A phenylalanine on one strand of the target lay among the helices of a designed 71-residue minibinder. That target was holo-[acyl-carrier-protein] synthase from Slackia equolifaciens, possibly just one domain of it.

Target sequence: MPSPLSQGASMIVGIGTDLFRYSRLAPESLEPNDPFFRRAFTSAEQLQASERSTRFEYLAARFSAKEAIYKAISICGEEFHPGDIEIIDDEDGQPHARLSGKTKRRFERFIASSYSIHISLSHEDDHVLAFALVHTQEGA

Starting binder: DERAREFLEALSEEKFRRLVRHLAEQSGIDLDLLLELFEAVIEDEVEIGEPYAGRVENGKPVVYKVRRRRR

The phenylalanine was target Phe131, part of a site formed mostly by strands. Each variant carried mutations in the binder and was compared with the incumbent, the best design up to that point. All structures and changes in binding described here were computed, and none was measured.

## Variant 1: positions 6, 23 and 69

E6M, L23F and R69Q compromised predicted affinity. In helix 2, Phe23 kept the leucine's contacts, including target Phe131 and Leu133, and reached Ala132, but binder Leu19 lost its backbone hydrogen bond to target Ser120. The other mutations removed salt bridges to target Arg21 and Glu79. Either crowding or lost charge pairing could have been responsible.

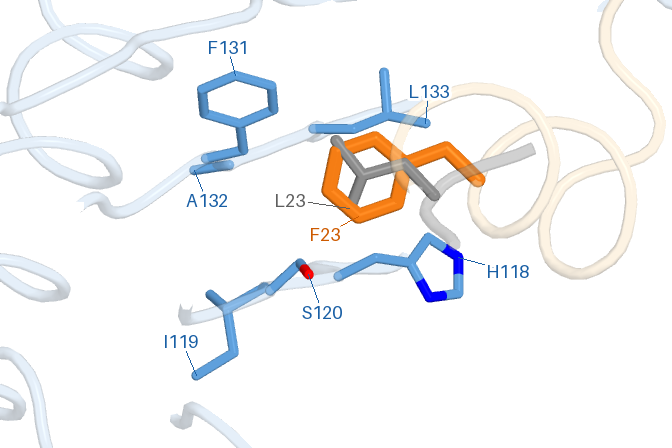
L23F beside target Ser120, Phe131 and Leu133, with the old side chain gray, the new one orange and target residues blue. Throughout, dashed lines are the polar contacts of just the one model drawn; the text counts only contacts that most of the models share.

## Variant 2: positions 7, 22 and 64

The predicted affinity conferred by F7W, H22D and Y64W exceeded the incumbent's. Trp7 kept the phenylalanine's contact with target Leu19 and extended to Leu129. Asp22 added a hydrogen bond to target Ser120, while Trp64 stayed against target Ile75 and hydrogen-bonded to Ser74. Binder Gln26 also gained hydrogen bonds to target His118 and the Ile119 backbone.

Each mutation preserved a contact and added another, so none could take sole credit. All three were carried forward.

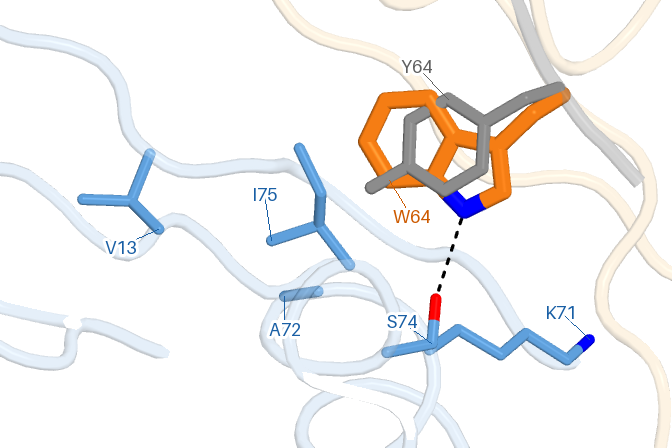
Y64W with target Ser74 and Ile75.

## Variant 3: positions 23 and 37

With L23M and L37I in place, the target was predicted to be engaged less well. Met23, like the earlier phenylalanine, added target Ala132 to the leucine's partners, so a longer reach again came without an overall benefit. In helix 3, Leu37 had touched target Ile12 and Ile15, whereas isoleucine, which branches nearer the backbone, touched only Ile15.

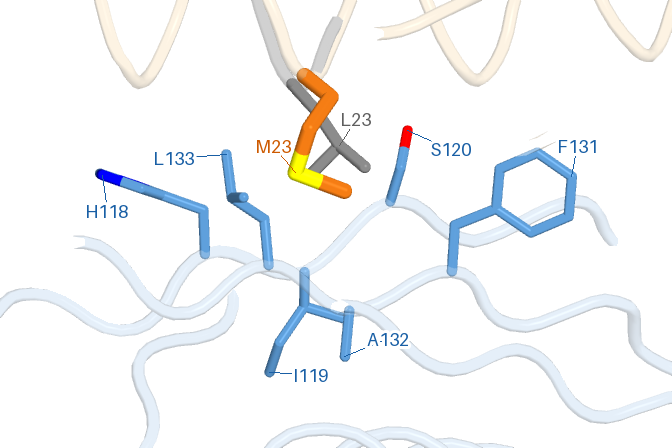
L23M among target His118, Ser120, Phe131, Ala132 and Leu133.

## Variant 4: positions 11 and 55

L11F and R55V lowered predicted affinity. Phe11 met the same target residues as the leucine, Leu129 and Phe131. On strand 1, Val55 lay against target Ile12 and Val13 but gave up the arginine's contact with Ile75 and its hydrogen bond to the Ile12 backbone, which a valine side chain cannot supply.

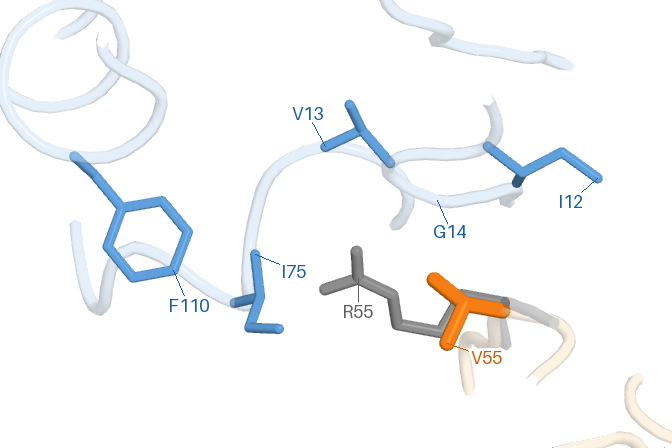
R55V near target Ile12, Val13 and Ile75.

## Variant 5: positions 1 and 48

The modelled affinity with D1S and I48Y surpassed the incumbent's. Neither the N-terminal residue nor position 48 in helix 3 touched the target consistently, before or after, so contacts did not explain the gain. Both mutations joined the incumbent.

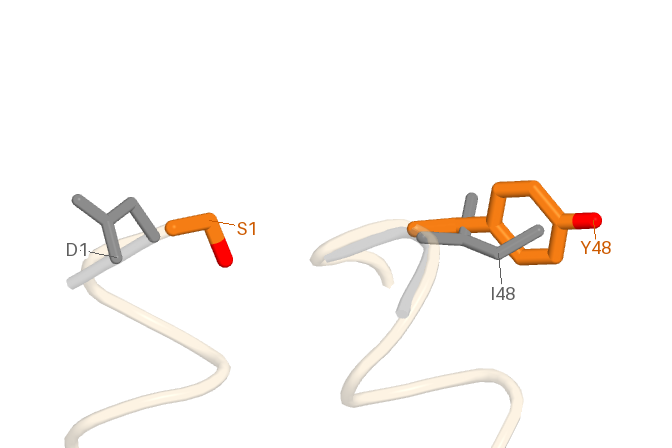
D1S and I48Y, with no target residue near enough to be drawn.

## Variant 6: positions 10, 55 and 64

With A10W, R55L and W64S, predicted binding was weaker. In helix 1, Trp10 added target Glu124 and Asp125 to the alanine's partners, Leu19 and His127. However, Leu55 and Ser64 both lost touch with target Ile75, and the hydrogen bond to Ser74 vanished. Uncovering that hydrophobic side chain may have outweighed anything the new ring offered.

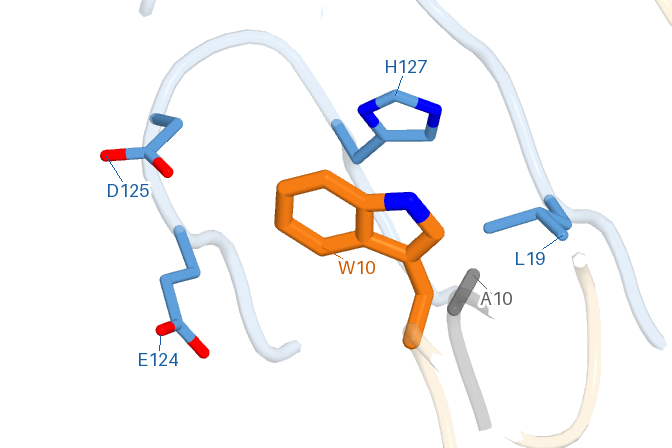
A10W with target Leu19, Glu124, Asp125 and His127.

## Variant 7: positions 18 and 67

R18Q and R67N left predicted affinity essentially unaltered. Arg18 in helix 2 had only grazed target Ser122, and Arg67 in the tail had hydrogen-bonded through its backbone to target Tyr70. Neither replacement held a lasting contact, suggesting that these interactions mattered little. The incumbent was retained.

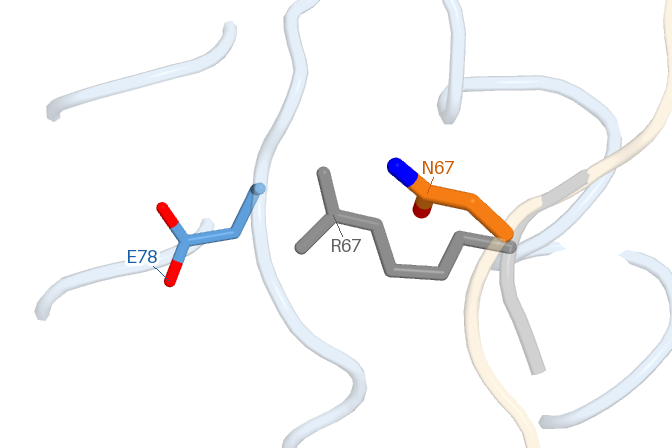
R67N near target Glu78.

## Variant 8: positions 38 and 69

The predicted affinity conferred by F38R and R69L trailed the incumbent's by a wide margin. Phe38 in helix 3 had covered target Ile15, Thr17 and Phe131; arginine reached only Phe131, which binder Ile42 no longer touched. Leu69 left target Glu79 and merely brushed Tyr70. The likelier cause was the charge at 38, since a largely nonpolar patch offers little to replace the water a charged group must shed.

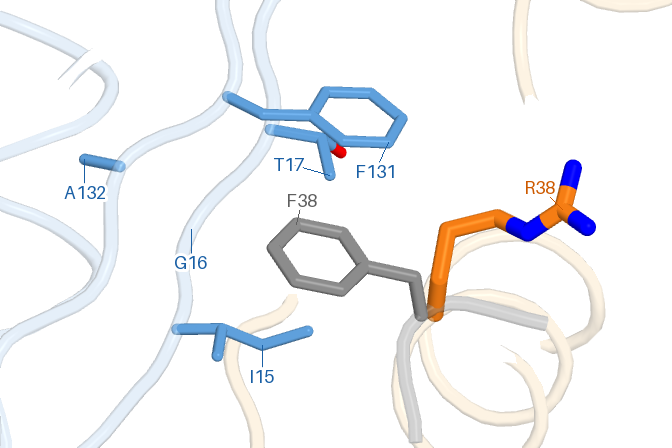
F38R with target Ile15, Thr17 and Phe131.

## Variant 9: positions 15 and 29

With K15I and I29L, the target was predicted to be engaged about as well as by the incumbent, which stayed. Leu29 kept the isoleucine's hydrophobic loop contacts with target Ile12, Leu133 and His135. Ile15 lost the lysine's salt bridge to target Glu124 and only skimmed Ser122 and Leu129. That bridge seemed dispensable, perhaps because water competes well for such charges.

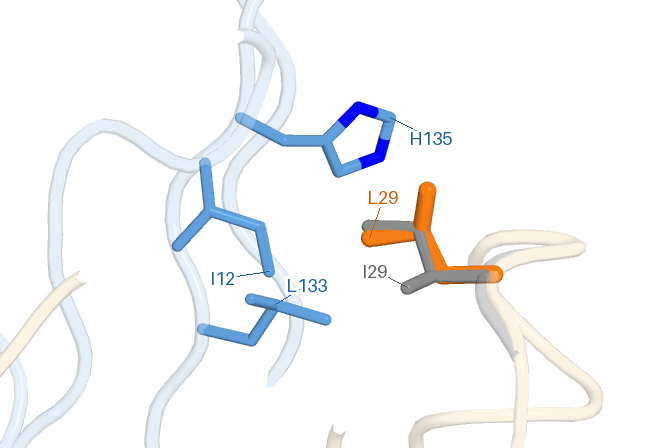
I29L against target Ile12, Leu133 and His135.

## Variant 10: positions 10 and 38

A10L and F38K severely compromised predicted affinity. Leu10 kept the alanine's partners and added target Arg21. Lys38 retained the ring's contacts and even hydrogen-bonded to the target Gly16 backbone, although binder Val41 slipped off target Ile15. Reaching the same residues was apparently no substitute for covering them with a nonpolar ring.

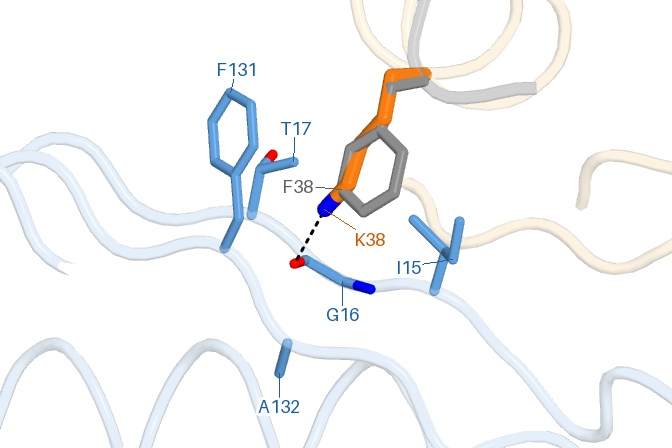
F38K with target Ile15, Gly16, Thr17 and Phe131.

## Variant 11: positions 6, 19 and 55

The computed affinity with E6R, L19Q and R55L fell short of the incumbent's. Arg6 lost the glutamate's salt bridge to target Arg21, and Leu55 traded target Ile75 for Val13. In helix 2, Gln19 gained hydrogen bonds to the backbones of target Ser120 and Leu129 but lost the leucine's close packing with those residues and Leu121. Polar bonds may have been a poor exchange so near target Phe131, though any of the mutations could have contributed.

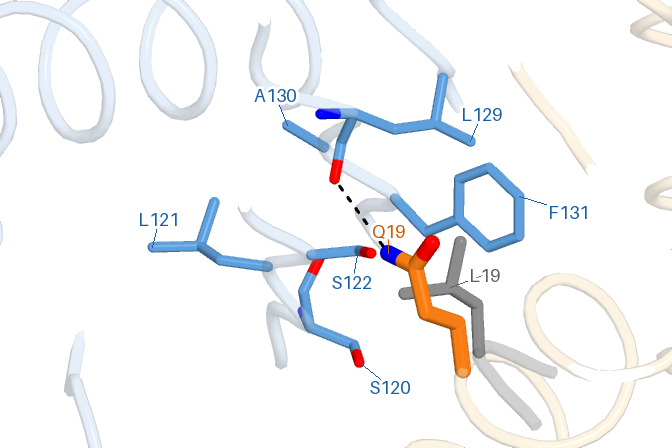
L19Q with target Ser120, Leu121, Ser122, Leu129 and Phe131.

## Variant 12: positions 67 and 69

With R67E and R69V, predicted binding roughly matched that of the incumbent, which remained. Glu67 lost the backbone hydrogen bond to target Tyr70, while Val69 rested against target Glu79 as the arginine had. Neither tail position appeared to need a positive charge.

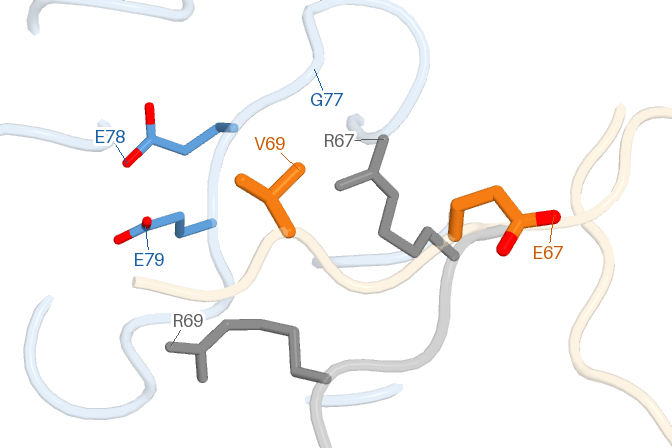
R69V and R67E near target Gly77, Glu78 and Glu79, with the old binder laid onto the new pose.

## Variant 13: positions 38, 42 and 67

F38D, I42L and R67E sharply reduced predicted affinity. Asp38 kept only target Phe131, Leu42 lost the isoleucine's contacts with target Thr17 and Phe131, and Glu67 let go of target Tyr70. Because R67E had just been tolerated, the helix 3 mutations were the probable cause. Charges of both signs at 38 had now accompanied large losses.

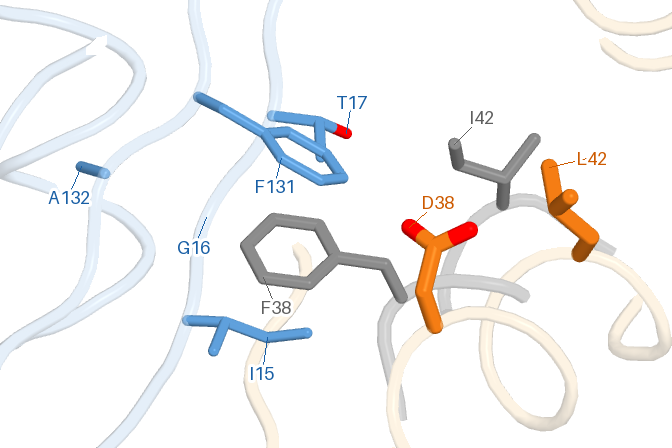
F38D and I42L with target Ile15, Thr17 and Phe131.

## Variant 14: positions 6, 41 and 66

The predicted affinity conferred by E6W, V41L and V66Y was below the incumbent's. Trp6 leaned on target Arg21 without the salt bridge. Leu41 spread from target Ile15 to Gly16 and Thr17, and Tyr66 kept the valine's partners, target Tyr70, Lys71 and Ser74. The binder shifted, its Glu45 losing a hydrogen bond to target Thr17 and its Pro51 and Ala53 leaving target Lys71. Added bulk may have displaced it.

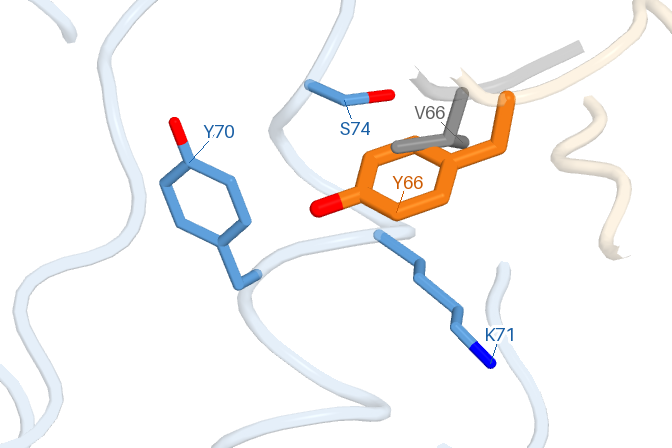
V66Y against target Tyr70, Lys71 and Ser74.

## Variant 15: positions 11 and 53

With L11Y and A53Q, the target was predicted to be engaged far less well. Tyr11 lost the leucine's faint contact with target Leu129 and Phe131. On strand 1, Ala53 had nestled against target Lys71; glutamine instead hydrogen-bonded to the backbones of Lys71 and Ala72. Binder Trp64 lost target Ser74 and Ile75, and binder Ile42 lost target Thr17, suggesting that the longer side chain disturbed a tight fit.

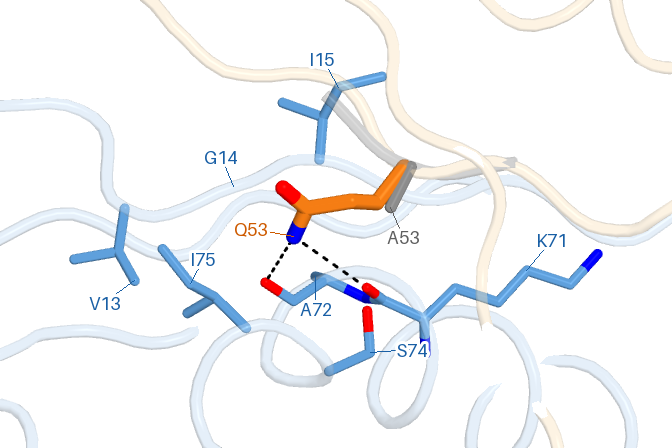
A53Q with target Lys71, Ala72, Ser74 and Ile75.

## Variant 16: positions 45, 55 and 64

E45H, R55I and W64S weakened predicted affinity. In helix 3, His45 preserved the glutamate's hydrogen bond to target Thr17 but not its salt bridge to Lys71. Ile55 and Ser64 made no lasting contact, again giving up target Ser74 and Ile75. Every variant lacking binder Arg55 had lost its contact with target Ile75 and fared worse, though always with other mutations present.

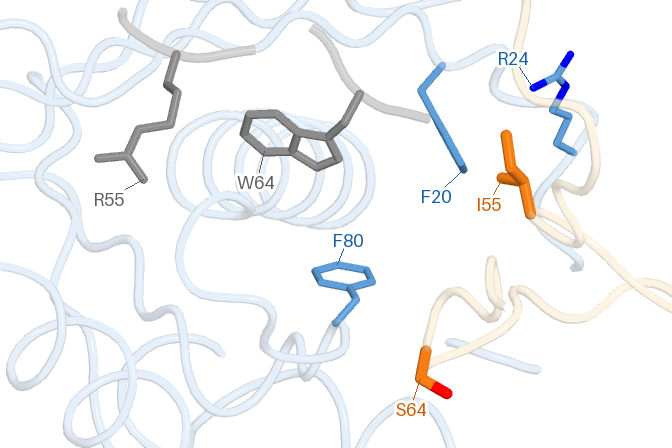
R55I and W64S with target Phe20, Arg24 and Phe80, the old binder laid onto the new pose.

## Variant 17: positions 18 and 67

The predicted affinity conferred by R18Q and R67S about equalled the incumbent's, and neither was adopted. Gln18 again lost a marginal contact with target Ser122. Ser67 kept the hydrogen bond to target Tyr70, which used the binder's backbone and so did not require arginine.

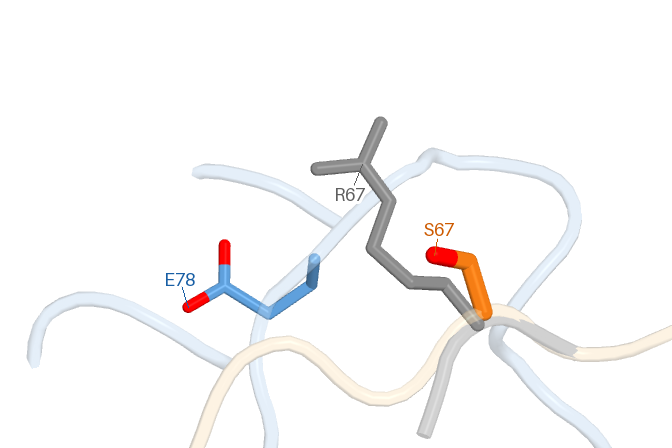
R67S near target Glu78.

## Variant 18: positions 22 and 41

With D22Y and V41L, modelled binding was poorer than the incumbent's. Tyr22 still touched target Ser120 but hydrogen-bonded to Gln94 instead, and binder Gln26 lost its hydrogen bonds to target His118 and Ile119. Leu41 again extended from target Ile15 to Thr17. The disrupted polar network, extra bulk at 41, or both could have explained the loss.

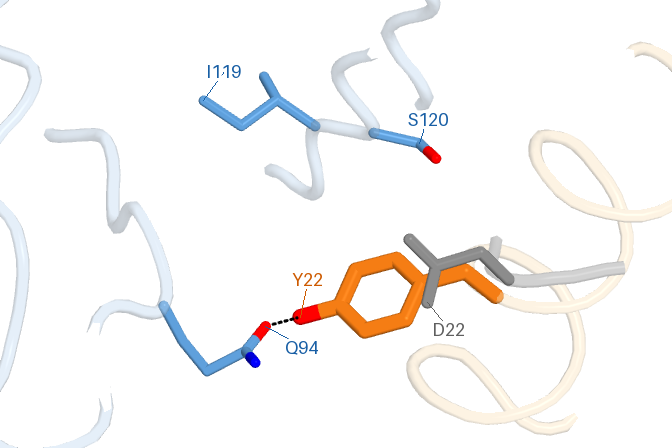
D22Y with target Gln94, Ile119 and Ser120.

## What the target wants

The best design was variant 5, carrying D1S, F7W, H22D, I48Y and Y64W. It was predicted to bind far better than the starting design, with a confidently modelled interface.

Final binder: SERAREWLEALSEEKFRRLVRDLAEQSGIDLDLLLELFEAVIEDEVEYGEPYAGRVENGKPVVWKVRRRRR

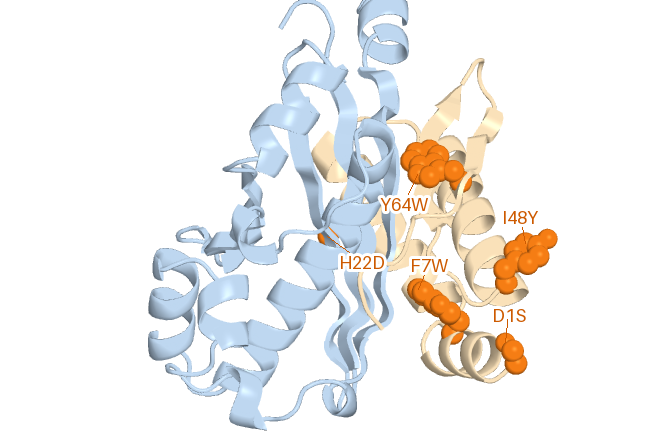
The final complex, with the target pale blue, the binder pale orange and side chains that differ from the start as orange spheres.

The predictions favored a hydrophobic core over target Phe131, Ile15 and Leu133: binder Phe38, leucines at 19, 23 and 37, Val41 and Ile42. Charge at 38 accompanied large losses every time, and longer or bulkier residues at 23 and 41 appeared only in poorer variants.

Around that core, they favored binder Trp7 over target Leu19 and Leu129, Asp22 and Gln26 hydrogen-bonding along the target strand from His118 to Ser120, and Arg55 and Trp64 covering target Ile75. They also leaned toward keeping binder Glu6 and Glu45 opposite target Arg21 and Lys71, and small alanines at 10 and 53. Binder positions 15, 18, 29, 67 and 69 tolerated some substitution.

Because mutations always came in groups, these preferences remained inferences. Overall, the predictions favored adding contacts while preserving the existing fit, and disfavored trading hydrophobic packing for charge or new hydrogen bonds.